The target is a Transposase IS200-like domain-containing protein from Acidobacteriota.

Target sequence: MSIRVYSEINLHITWHTKDSLPFINAELRPKLYAFVKNKIVETDGVFFHGIGGIETHVHIAVSVRPSLHLDEWIGQLKGSSSYAMGKRLQWQHGYGVVSFGTRDLPWVLDYIKNQEEHHKRGLIHERLERIGE

Starting nanobody, numbered sequentially along the chain: EVQLVESGGGLVQPGGSLRLSCAASGYSISNFILGWYRQAPGKGREFVAAIDVDGDTYYADSVKGRFTISRDNSKNTVYLQMNSLRAEDTAVYYCAAYDYEDVSKGYWGQGTQVTVSS

A model of the two together, with the target as the first chain:
Amino acid sequence: MSIRVYSEINLHITWHTKDSLPFINAELRPKLYAFVKNKIVETDGVFFHGIGGIETHVHIAVSVRPSLHLDEWIGQLKGSSSYAMGKRLQWQHGYGVVSFGTRDLPWVLDYIKNQEEHHKRGLIHERLERIGE
Amino acid sequence: EVQLVESGGGLVQPGGSLRLSCAASGYSISNFILGWYRQAPGKGREFVAAIDVDGDTYYADSVKGRFTISRDNSKNTVYLQMNSLRAEDTAVYYCAAYDYEDVSKGYWGQGTQVTVSS
């Protein structure tokens, strides 16, 4: 089945709550993050590195195999996570995905883990915050 | 059913200040997440600020340090203090309310015009 393939594909993925409202509060956030992490870990072809964010959006770092159907997978991850959170969470349509080199992983993870501090101080990284319509 | 009415818009010079108010009726806003949005001509509606049920505030980067959202649950009103106004702040401003227990339902006001012009 598996063909010998070397790949080094690291992705930062972000998406926002509907209307940028602060739905991801202290009660919901650990449930959401655990759900998303578990969904990613269960997915063949995706390796989880980290999840973070603030009340209005999430940031996820993963490595993926070339065979992953990225758009479909992101859509299913968003859809299942909002469904699992019930009436407390709705996502905005769209997402942002950018690649990064493996040596940048520690910096990307630090950015993801310190999201509240970055947004409070206006120290944001535009590439990592950009999403589509 | 919740009804929202914005007021306080107007014409102001760059660097000036305005305070917007949004009065709610029908339900107490104490369990609502409240927000302000704006829409400039020919552009989509954009998030400005939000205040949650616990009073924590959230701002778009373009307005941080200049705008302050607040709520007064006893008056069933949410406010937006806008300082250091710029031409790019010109828009119709809308307030919105989302029930914390069911965020699929949002309520919107009809908007108030803010024009920043020299």

All structures and outcomes here come from computation, and none has been measured in an experiment.

The complex between the target and the E101D mutant is predicted to be tighter than the starting complex. Binder position 101, in CDR3, only grazes the target's Lys87 and Arg88, whether it holds Glu or Asp. Nearby, the binder's Val103 gains packing against the target's Gln90. Asp keeps the negative charge on a shorter side chain and may let the loop settle differently, but its own contacts do not explain the gain. This mutant becomes the working design.

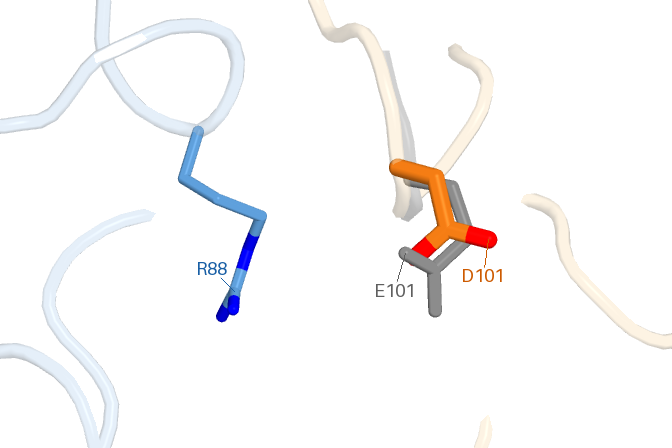
E101D near the target's Arg88, with the old side chain in gray, the new one in orange and target residues in blue. The close-ups each come from a single predicted structure, whose polar contacts are dashed; the discussion ignores those that don't recur across predictions.

Looking at I33Y/Y58F, the predicted binding verdict is favorable. In CDR1, Tyr33 packs against the target's Pro22 and Phe23, as Ile did. In CDR2, Phe58 keeps the old tyrosine's contacts with the target's Pro22 and Glu55. The binder also gains packing from Tyr98 to the target's Phe23 and from Trp108 to the target's Asp19, while Val103 loses its Gln90 contact. An aromatic ring plausibly covers a proline and phenylalanine patch better than Ile, though the credit cannot be divided between the mutations. Both are carried forward.

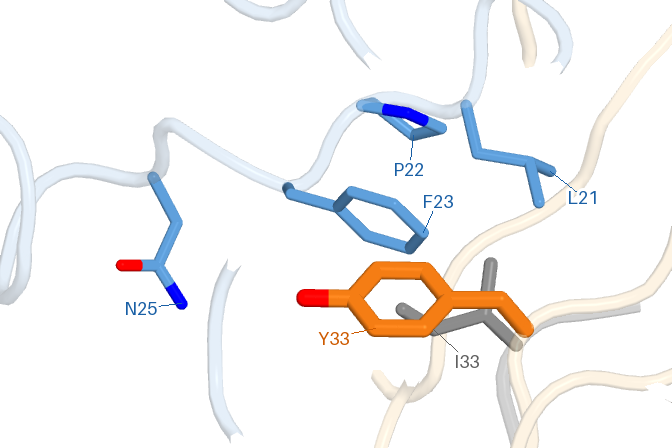
I33Y with the target's Leu21, Pro22, Phe23 and Asn25.

Flagging S104T as probably indistinguishable from the working design in predicted binding. Ser104 in CDR3 barely reaches the target's Gln90, and Thr only brushes that residue and Lys87. An extra methyl group seems too little to make a useful contact, so Ser stays.

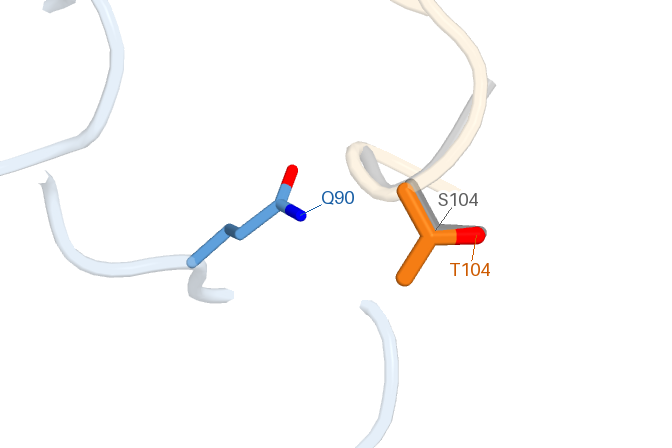
S104T beside the target's Gln90.

With D102S, the binder is expected to bind the target less readily. Ser102 in CDR3 still packs against the target's Lys87, but it removes a negative charge beside that positive side chain, a likely reason for the decline. The binder's Tyr100 also loses a hydrogen bond to the target's Glu27. Asp102 is retained.

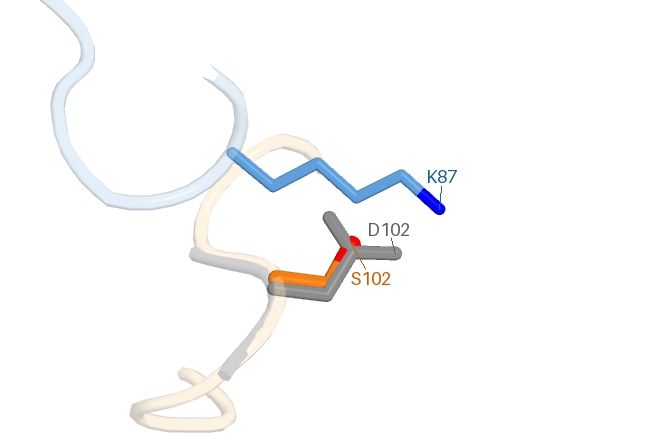
D102S beside the target's Lys87.

If Y98Q/V103S is made in this binder, predicted binding drops sharply. The mutant cannot be placed reliably on the target, so only the old contacts can be read. The binder's Tyr98 hydrogen bonds to the target's Asp19 and packs against Leu21 and Phe23. Its Val103 rests on the target's Phe23, Arg88 and Leu89, with a backbone-to-backbone hydrogen bond to Lys87. Making both CDR3 residues smaller and more polar probably strips the cover from this largely hydrophobic patch, and the pair is dropped.

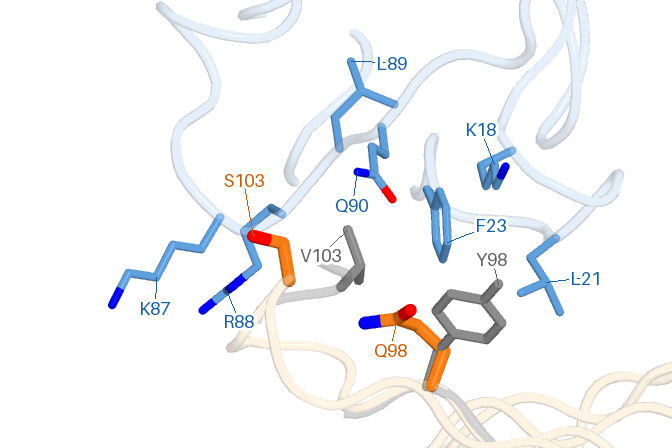
Y98Q/V103S laid onto the earlier design's pose, with the target's Lys18, Leu21, Phe23, Lys87, Arg88, Leu89 and Gln90.

The V103T/S104T mutant is predicted to bind about as tightly as the working design. The binder's Thr103 keeps the packing on the target's Phe23 and Arg88 and the backbone pairing with Lys87. It gives up the target's Leu89, but adds a further hydrogen bond to the Lys87 backbone and one from its own backbone to Gln90. Thr104 still only grazes the target's Gln90. Thr has the branched shape of Val, and its polar gains may offset the lost packing. The bond from the binder's Tyr100 to the target's Glu27 disappears here too, so that loss alone is unlikely to explain D102S. The working design is unchanged.

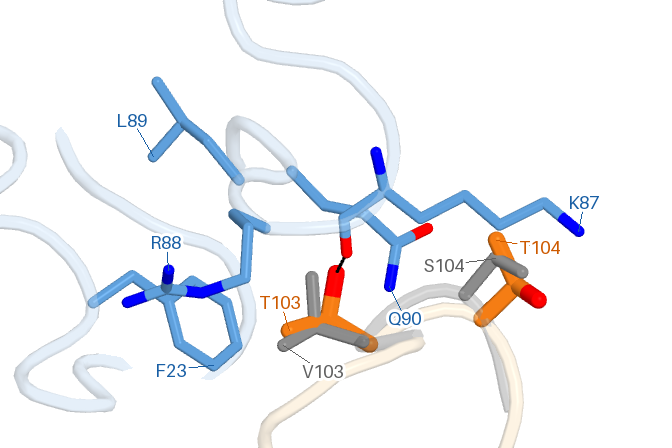
V103T/S104T with the target's Phe23, Lys87, Arg88, Leu89 and Gln90.

For F58L/D102L, the computed binding verdict is strongly unfavorable. No dependable bound arrangement emerges. Leu58 takes away the ring that lies against the target's Pro22 and Glu55, and Leu102 puts a hydrocarbon in place of the acid beside the target's Lys87. The second mutation echoes the charge loss in D102S, but either could contribute, and neither is kept.

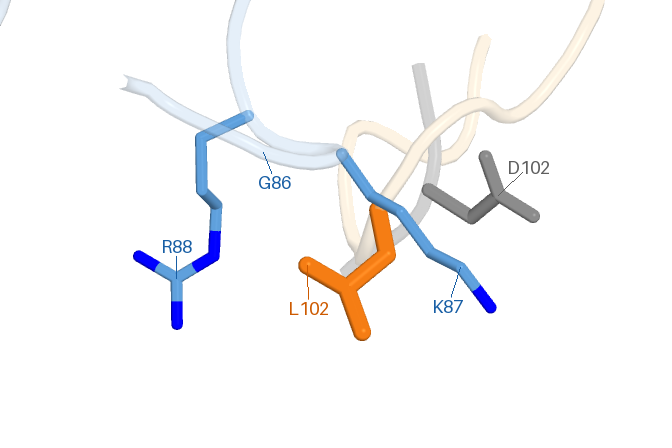
D102L laid onto the earlier design's pose, with the target's Gly86, Lys87 and Arg88.

Flagging F58Y/Y98F as probably looser than the working design, by prediction. Restoring Tyr at binder position 58 leaves the same contacts with the target's Pro22 and Glu55. Phe98 still packs on the target's Leu21, but loses the hydrogen bond to Asp19 and the packing on Phe23. The binder's Val103 regains the target's Gln90, evidently without making up the difference. The contacts point toward the missing hydroxyl at 98, although the reversal at 58 may share the cost. Phe58 and Tyr98 stay.

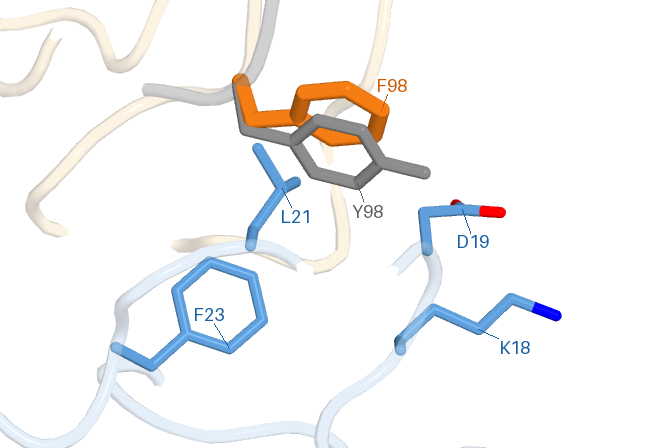
Y98F with the target's Lys18, Asp19, Leu21 and Phe23.

Carrying D56N/S104Y, the binder is predicted to bind the target more readily. Position 56 in CDR2 has no consistent target contact as either Asp or Asn. Where Ser104 barely reached the target's Gln90, Tyr packs against both Lys87 and Gln90 and hydrogen bonds to the backbone of Leu89. The binder's Val103 also picks up packing on Gln90. A long aromatic side chain with a polar tip appears to span a gap that Ser and Thr cannot, though Asn56 is not tested separately. Both mutations enter the working design.

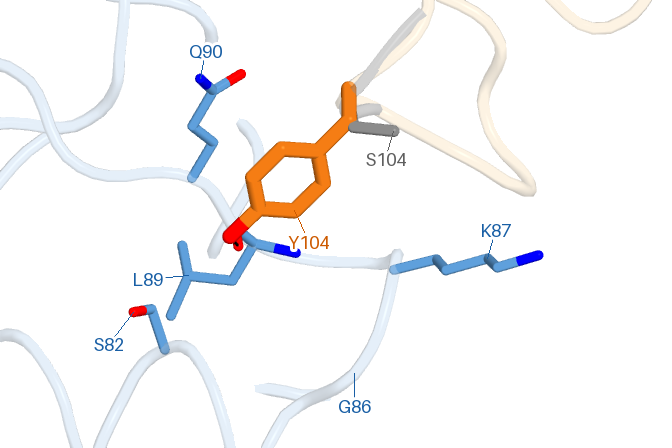
S104Y with the target's Ser82, Gly86, Lys87, Leu89 and Gln90.

Make Y98M/Y104V in this binder, and modelled binding falls steeply. The mutant has no trustworthy position on the target. In the working design, Tyr98 packs on the target's Lys18, Leu21 and Phe23 and hydrogen bonds to Asp19, while Tyr104 lies along the target's Lys87 to Gln90 stretch. Met and Val offer neither a ring nor a hydroxyl, so two anchors are probably weakened at once. Both tyrosines remain.

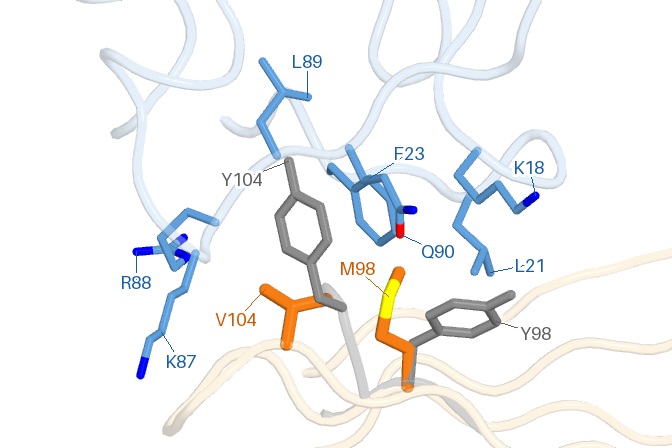
Y98M/Y104V laid onto the earlier design's pose, with the target's Lys18, Leu21, Phe23, Lys87, Arg88, Leu89 and Gln90.

The complex between the target and the Y100D mutant is computed to be less tight than that of the working design. Tyr100 in CDR3 packs against the target's Arg88 and hydrogen bonds to both Asn25 and Arg88, with another bond to Arg88 from its backbone. Asp keeps the backbone bond and forms a salt bridge with that arginine, but loses the packing and the link to Asn25. The new charge pair seems to be worth less than a ring that lies against the arginine and reaches a second partner. Tyr100 is kept.

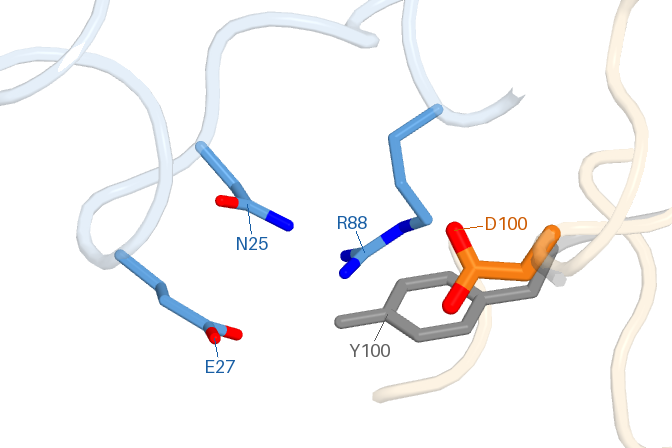
Y100D with the target's Asn25, Glu27 and Arg88.

Looking at Y33M/D102Y, the predicted verdict on binding is heavily unfavorable. The complex is too uncertain for new contacts to be assigned. Met33 replaces the ring on the target's Pro22 and Phe23 with a flexible chain. Tyr102 removes the salt bridge that Asp102 makes with the target's Lys87 in the current working design. Either loss could matter, and the mutant is set aside.

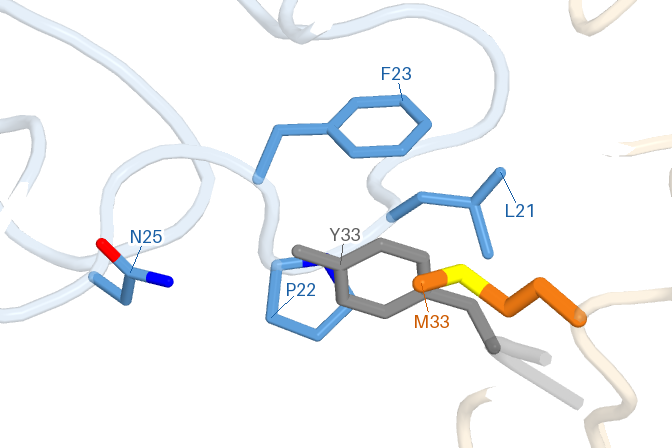
Y33M with the target's Leu21, Pro22, Phe23 and Asn25.

Flagging D101Y/D102Y as likely to bind more loosely than the working design in the model. The binder's Tyr101 hardly touches the target's Lys87 and Arg88, much like Asp. Tyr102 packs on Lys87 but cannot form the salt bridge. The binder's Tyr104 also shifts its hydrogen bond from the target's Leu89 backbone to that of Gly86. Removing two acids beside a basic patch is the likely cost. The decline is milder than with Y33M/D102Y, which hints that Met33 adds to the damage there. Both aspartates stay.

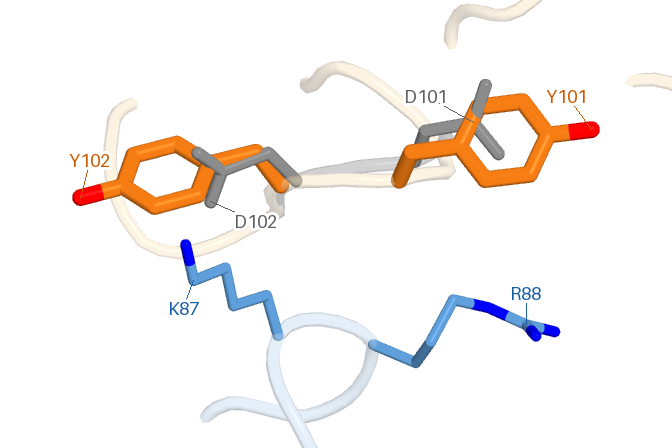
D101Y/D102Y with the target's Lys87 and Arg88.

With D101K/Y104L, the binder is expected to bind the target far less readily. The binder's Lys101 still only skims the target's Lys87 and Arg88, but brings a like charge close to them. Leu104 keeps packing on the target's Gln90 and loses both the Lys87 contact and the hydrogen bond to the Leu89 backbone. Repulsion and the lost tyrosine contacts may well add together, and neither mutation is adopted.

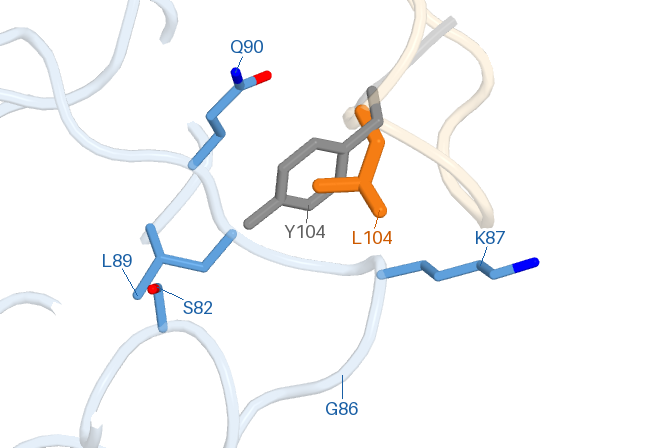
Y104L with the target's Ser82, Gly86, Lys87, Leu89 and Gln90.

If L34P is made, predicted binding goes down by a large margin. No reliable complex is obtained, although Leu34 in CDR1 makes only glancing contact with the target's Leu21. Lost contacts therefore explain little. This position typically faces the nanobody core, and proline, with its constrained backbone and missing amide hydrogen, may distort the strand that supports the binder's Tyr33. Leu34 is retained.

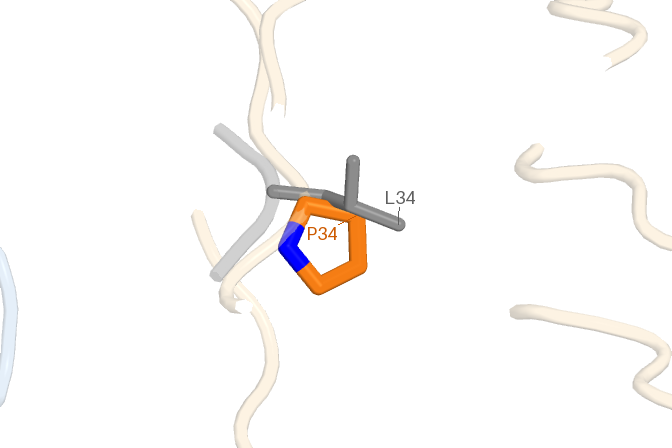
L34P, with no target residue close enough to be drawn.

The L34N/D102G mutant is predicted to bind much less tightly than the working design. It also fails to settle convincingly on the target. Asn34 puts a polar group at a probably buried binder position, while Gly102 removes the side chain that packs and pairs with the target's Lys87 and may loosen CDR3. Both positions also suffer when changed singly to other residues, so neither can take all the blame. The pair is not kept.

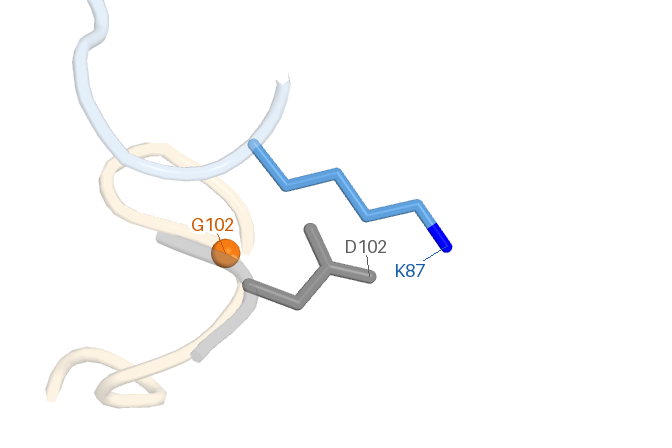
D102G laid onto the earlier design's pose, with the target's Lys87.

The best design overall is the working design reached with D56N/S104Y, which carries I33Y/D56N/Y58F/E101D/S104Y relative to the start. It is predicted to bind far better than the starting nanobody, with a confidently modelled interface.

Final sequence: EVQLVESGGGLVQPGGSLRLSCAASGYSISNFYLGWYRQAPGKGREFVAAIDVDGNTFYADSVKGRFTISRDNSKNTVYLQMNSLRAEDTAVYYCAAYDYDDVYKGYWGQGTQVTVSS

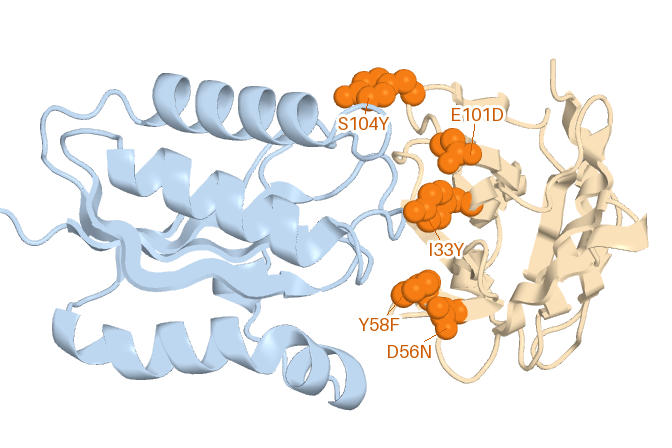
The whole final complex, with the target in pale blue, the binder in pale orange and the side chains that differ from the start as orange spheres.

The predictions favor a binder that covers two loop stretches of this target, Lys18 to Asn25 and Lys87 to Gln90. On the first, they favor aromatic rings at binder positions 33 and 58 around the target's Pro22, and Tyr98, which combines packing on the target's Leu21 and Phe23 with a hydrogen bond to Asp19. The binder's framework adds contacts that no mutant tests: Tyr37 and Trp108 on the target's Asp19, Phe47 on Ser20 and, farther off, Lys64 on the His119 backbone.

On the second stretch, the favored binder has Tyr100 linking the target's Arg88 and Asn25, and Asp102 pairing with the target's Lys87. It has a small branched residue at 103, Val or about equally Thr, and Tyr104 reaching the target's Leu89 backbone. At binder position 101, Asp is preferred to Glu despite its slight contact.

The predictions disfavor losing the acid at 102, trading Tyr100 for a salt bridge, and disturbing the binder's Leu34. On the evidence of paired mutations, they also argue against replacing the interface rings with nonaromatic side chains, dropping the Tyr98 hydroxyl, or placing a positive charge near the target's Lys87 and Arg88.